Designing a minibinder for a PDZ domain of human NHE-RF3

Target, a PDZ domain of Na(+)/H(+) exchange regulatory cofactor NHE-RF3: ECKLSKQEGQNYGFFLRIEKDTEGHLVRVVEKCSPAEKAGLQDGDRVLRINGVFVDKEEHMQVVDLVRKSGNSVTLLVLDGD

Starting binder: SPQEEFENRTRRIFFLTAVEVVRDFARKHPGVKLTKKIVVMKYYMILDRARKKGVLSERQLEFVRENRDEMMEELSFFSYL

In silico complex, binder last:
Amino acid sequence: ECKLSKQEGQNYGFFLRIEKDTEGHLVRVVEKCSPAEKAGLQDGDRVLRINGVFVDKEEHMQVVDLVRKSGNSVTLLVLDGD
Amino acid sequence: SPQEEFENRTRRIFFLTAVEVVRDFARKHPGVKLTKKIVVMKYYMILDRARKKGVLSERQLEFVRENRDEMMEELSFFSYL
Repeated sequence: ECKLSKQEGQNYGFFLRIEKDTEGHLVRVVEKCSPAEKAGLQDGDRVLRINGVFVDKEEHMQVVDLVRKSGNSVTLLVLDGD
Repeated sequence: SPQEEFENRTRRIFFLTAVEVVRDFARKHPGVKLTKKIVVMKYYMILDRARKKGVLSERQLEFVRENRDEMMEELSFFSYL
């Protein structure tokens, strides 16, 4: 599990992407010194749960909305893609 | 093949430019939904930025324009958090 914490107005510092040849919601471009990096999030991680809720089969914007609705902290369960 | 290498290089440069544009957009417009209108806007912003920075040749810009639907599909599933 990766527990991300940020300040109000700050971003976690990662991109979420669906790719044609890879299943699931992928973490991409984790910014250096970001809340995402500090929490151990890595490029290629596949997001399985957000705050305990299974999201692997949800639509992209639904997953994005779940992260945004979590305020300034979010817990991600990820599968190492590498 | 040389054609596949050209296409892959072009997609990579477009993606790197997209990272910059999408991040800047998210910072300026927090919470904006990724609607079709927003995807179209981002596509043209990315194309314009790549042209102004000179990171894509005229041939590469033509490839991006010819593959507009593919690029917009990619942008529809790409968000900065």

Every structure here is predicted, and every statement about binding rests on a computed assessment of the interface rather than a measurement.

1. What happens when the binder takes K33R, E74Q, F77N and F78L? Its Lys33 has no steady partner, Glu74 pairs with target Arg17, Phe77 contacts target Ile18 and His60, and Phe78 meets target Phe15, Arg17 and His60. Predicted affinity increases, and this design becomes the parent. Arg33 gains a salt bridge to target Asp65, perhaps outweighing the lost Arg17 bridge and reduced His60 contact, though this step isolates no replacement.

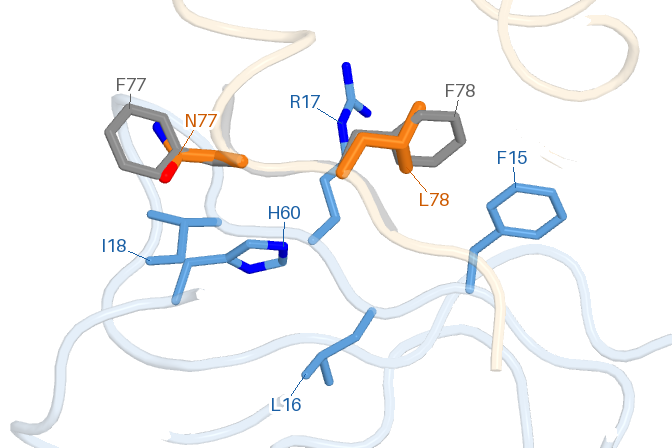
F77N and F78L near target Phe15, Arg17, Ile18 and His60, with old side chains gray, new ones orange and target residues blue. The close-ups each come from a single predicted structure, whose polar contacts are dashed; only those that persist from model to model count as bonds in the text.

2. How do R33K and L78I fare, given that Arg33 pairs with target Asp65 and Leu78 rests on target Phe15 and Arg17? Predicted affinity hardly moves, so the parent stays. Isoleucine, similarly hydrophobic, keeps leucine's contacts. Lys33 loses the salt bridge, which appears dispensable in this combination.

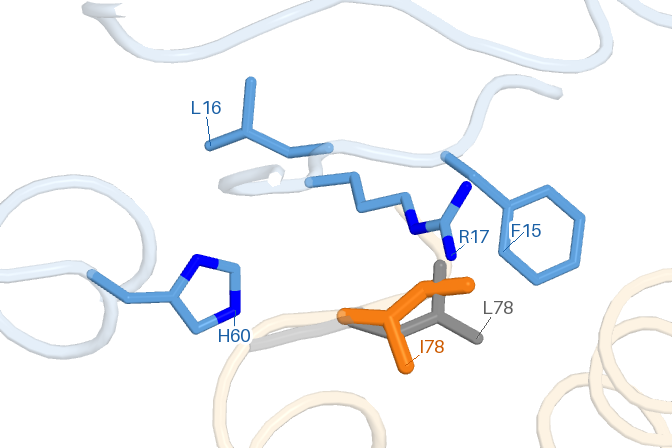
L78I beside target Phe15 and Arg17.

3. What about N77F alone, where the binder's third helix meets target Ile18? It is predicted to be harmless but brings no gain, and Asn77 stays. Phenylalanine adds contact with target His60, yet both residues hydrogen-bond to Ile18 through the backbone, which may explain the tolerance.

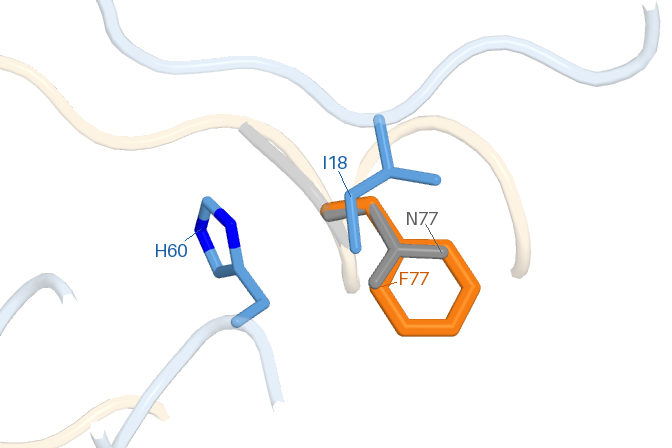
N77F beside target Ile18 and His60.

4. What follows from K42F, N77F, Y80L and L81N? Binder Lys42 has no stable contact, Asn77 meets target Ile18, Tyr80 touches target Asn11, Gly13, Phe15 and Glu31, and terminal Leu81 nestles against target Phe14, Leu16 and Val67. Predicted affinity falls sharply. Leu80 loses Gly13 and the hydrogen bond to Glu31, Asn81 loses Val67, and binder Arg33's bridge disappears. Removing the tyrosine and putting a polar amide in a hydrophobic pocket are both plausible costs.

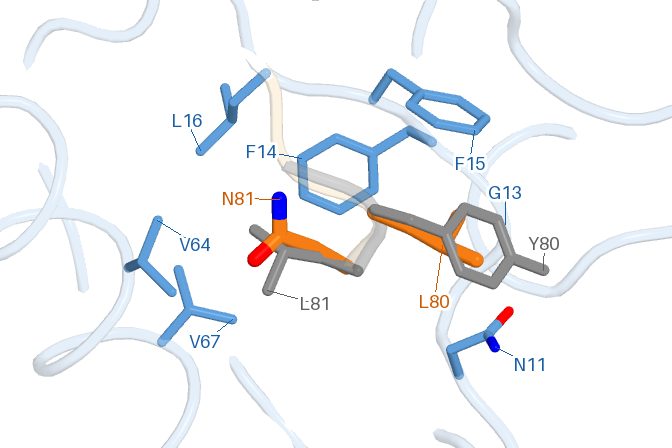
L81N and Y80L among target Asn11, Phe14, Phe15, Leu16 and Val67.

5. How does the parent take R23V, at a first-helix arginine that pairs with target Glu31? This single replacement is predicted to impair binding severely. The complex cannot be modelled reliably, so the new contacts are unknown, but a short, uncharged valine presumably cannot stand in for that salt bridge.

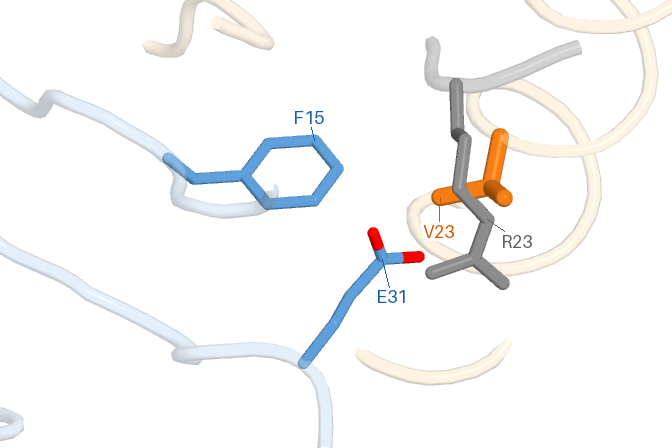
R23V with target Phe15 and Glu31.

6. What do Q74D, S79A, Y80L and L81N do together? Binder Gln74 grazes target Arg17, Ser79 and Tyr80 hydrogen-bond to target His60 and Glu31 respectively, and Leu81 fills the pocket. Predicted affinity decreases. Asp74 still only grazes Arg17 and Ala79 touches target Val64, but both hydrogen bonds vanish, as do the bridges from binder Arg23 and Arg33. Backbone pairing with the target survives, suggesting that it cannot make up for these side-chain losses.

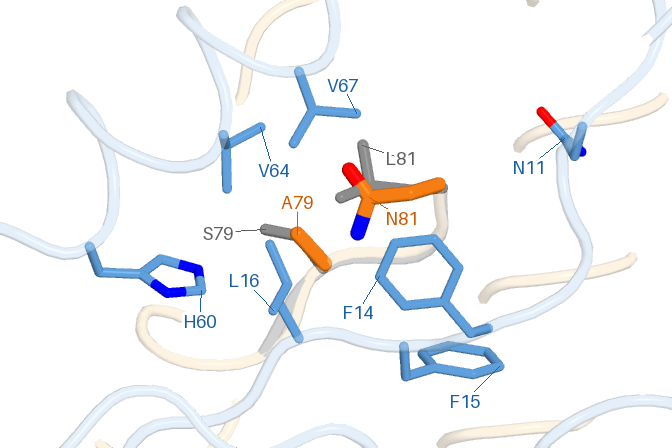
L81N and S79A near target Phe14, Leu16, His60, Val64 and Val67.

7. And S76V with L78F, where Ser76 brushes target His60 and Leu78 lies against target Phe15 and Arg17? The pair is predicted to be harmful. Val76 remains peripheral, while Phe78 keeps the packing and adds a backbone hydrogen bond to His60. The contacts do not explain the decline.

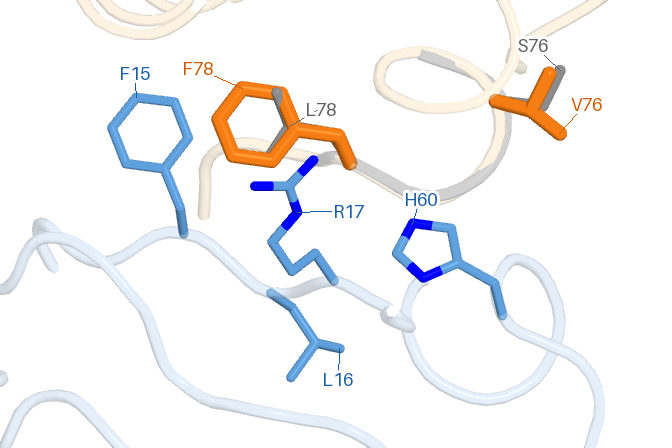
L78F and S76V near target Phe15, Arg17 and His60.

8. What if L78F comes with Q74E, changing two binder neighbours of target Arg17? Predicted affinity holds level, and the parent is retained. Glu74 restores the Arg17 salt bridge and Phe78 bonds to target His60, but binder Arg33 now lies near target Arg68. Repulsion between those positive charges may offset the gains.

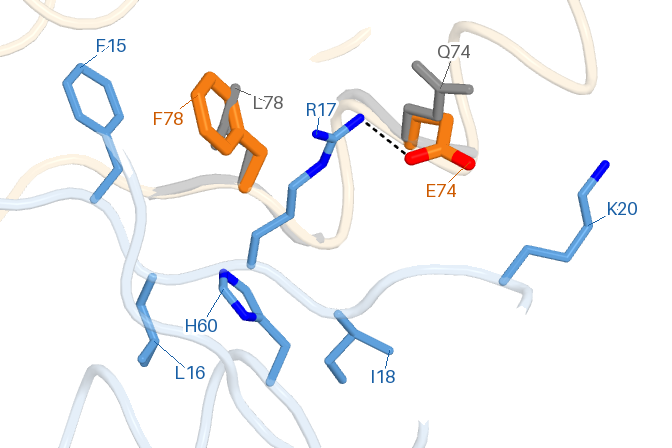
L78F and Q74E near target Phe15, Arg17 and His60.

9. Does R27H matter, at a first-helix residue that skims target Asn11 and Glu31? Predicted binding is essentially unchanged, and the replacement is not kept. His27 only brushes Asn11, so there was probably little to lose at this edge of the interface.

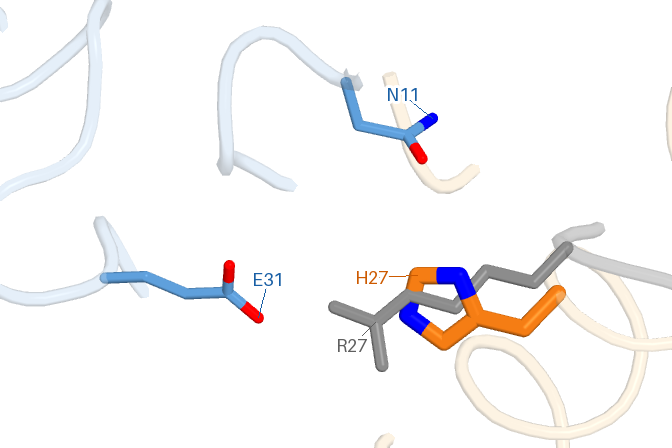
R27H beside target Asn11 and Glu31.

10. Where do F15Q and Y80L lead? The binder's Phe15 covers target Arg17 and Val29, while Tyr80 reaches across the target's own Phe15 to Glu31. Predicted affinity falls steeply. Gln15 scarcely reaches Arg17, Leu80 cannot hydrogen-bond to Glu31, and binder Arg33 and Leu34 lose their partners. Giving up two broad aromatic surfaces is the likely cost, though their shares cannot be separated.

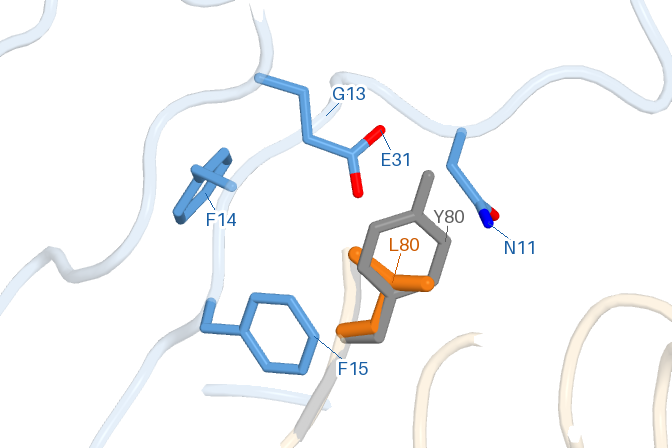
Y80L among target Asn11, Gly13, Phe15 and Glu31.

11. What comes of R33K with L78F, at the residues facing target Asp65 and target Phe15 and Arg17? They are predicted to impair binding. Lys33 gives up the bridge and just grazes target Arg68, while Phe78 adds its backbone bond to target His60. Since Lys33 is tolerated alongside Ile78 in step 2, an aliphatic residue seems to suit position 78 better in this setting.

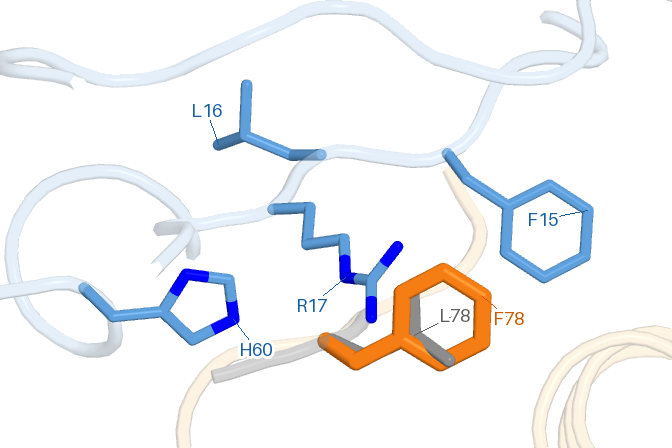
L78F beside target Phe15, Arg17 and His60.

12. How do S79L and Y80D affect the binder's strand, where serine and tyrosine hydrogen-bond to target His60 and Glu31? Predicted affinity decreases greatly, and no trustworthy arrangement of the complex emerges. Leucine may crowd the serine's site, and aspartate may repel Glu31.

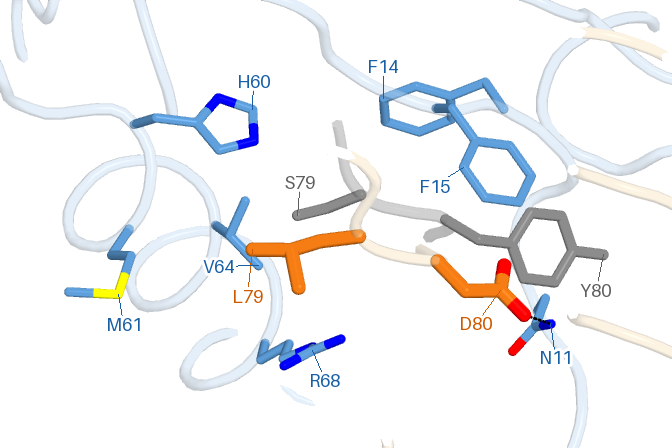
Y80D and S79L with target Asn11, Phe15, His60 and Val64.

13. What does L81M do in the pocket formed by target Phe14, Leu16 and Val67? Predicted affinity rises slightly, making this the new parent. Met81 keeps those contacts, reaches target Val64 and adds a backbone hydrogen bond to target Gly13. Its longer, flexible hydrophobic chain probably fits the pocket a little more fully.

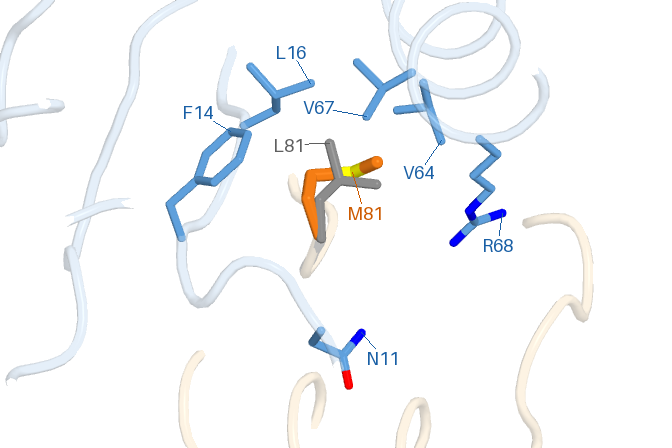
L81M among target Phe14, Leu16, Val64 and Val67.

14. How does this parent respond to F15E, R33E, L78F and Y80I? The outgoing residues touch, among others, target Val29, Asp65, Arg17 and Glu31, respectively. The set is predicted to be very harmful. Glu15 forms a salt bridge with Arg17 but leaves Val29, Ile80 no longer reaches Glu31, and the bridges from binder positions 23 and 33 disappear. A new charge pair apparently cannot repay so much lost contact.

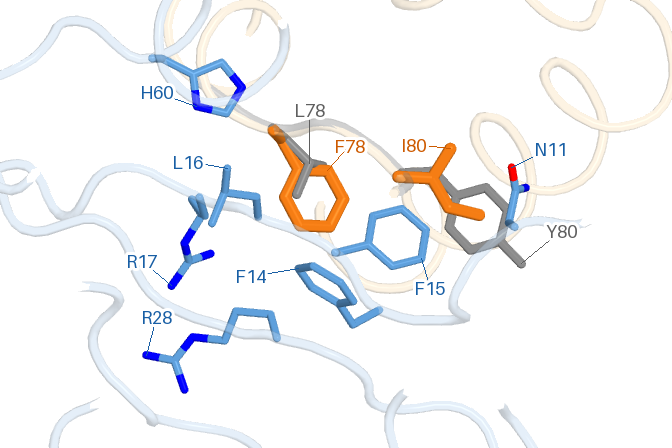
Y80I and L78F near target Asn11, Phe15, Arg17 and His60.

15. What about R33K, N77F, Y80L and M81N, at residues engaging the target's Asp65, Ile18, Glu31 and hydrophobic pocket, respectively? There is a large fall in predicted affinity. Phe77 gains target His60, but the links from positions 33 and 80 to Asp65 and Glu31 go, and Asn81 loses target Val64 and Val67. As in steps 4 and 6, the last two residues are the likeliest cause.

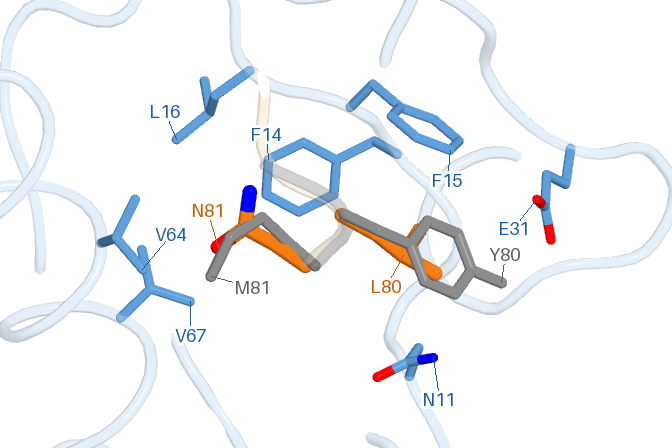
M81N and Y80L near target Phe14, Glu31, Val64 and Val67.

16. Do F6Y and A26K make a difference, when neither first-helix position has a steady target contact? They are predicted to improve binding slightly, and both are kept. Tyr6 still has no partner, whereas Lys26 hydrogen-bonds to target Asn11 and lies against target Arg68 despite their like charges. Binder Ser79 also gains target Val64, and Tyr80's backbone bonds to Arg68. Lys26 seems the likelier contributor, although it is not tested alone.

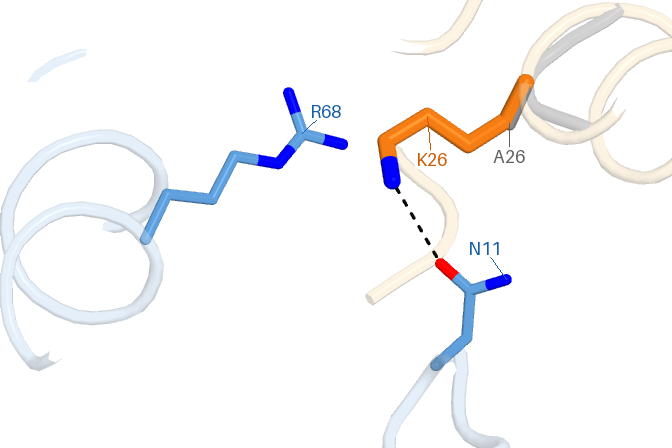
A26K beside target Asn11 and Arg68.

The best design carries F6Y, A26K, K33R, E74Q, F77N, F78L and L81M, and its predicted affinity is far above that of the start: SPQEEYENRTRRIFFLTAVEVVRDFKRKHPGVRLTKKIVVMKYYMILDRARKKGVLSERQLEFVRENRDEMMEQLSNLSYM

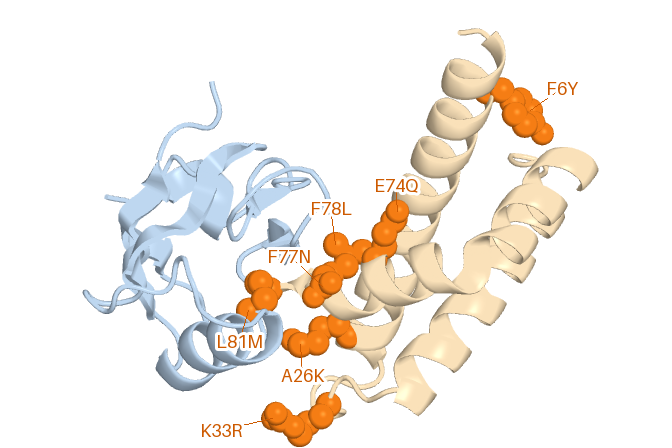
The final complex, with the target pale blue, the binder pale orange and side chains that differ from the start as orange spheres.

What, then, does this target want? The predictions favor a terminal binder strand that pairs with the target's backbone and ends in a hydrophobic residue at 81, with methionine slightly ahead of leucine. Before it come Tyr80, offering a ring to target Phe15 and a hydrogen bond to target Glu31, and small, polar Ser79, facing target His60. Leucine or isoleucine suits position 78, while 77 accepts asparagine or phenylalanine.

Beside the strand, the favored designs cover target Phe15, Arg17 and Val29 with binder Phe15, Val19 and Val22, and keep Arg23 paired with target Glu31. Binder Arg33 and Lys26 may add support through target Asp65 and Asn11. The predictions argue against removing Arg23's salt bridge and, on the evidence of combined replacements, against polar residues at binder positions 15 and 81 or trading away Ser79 and Tyr80.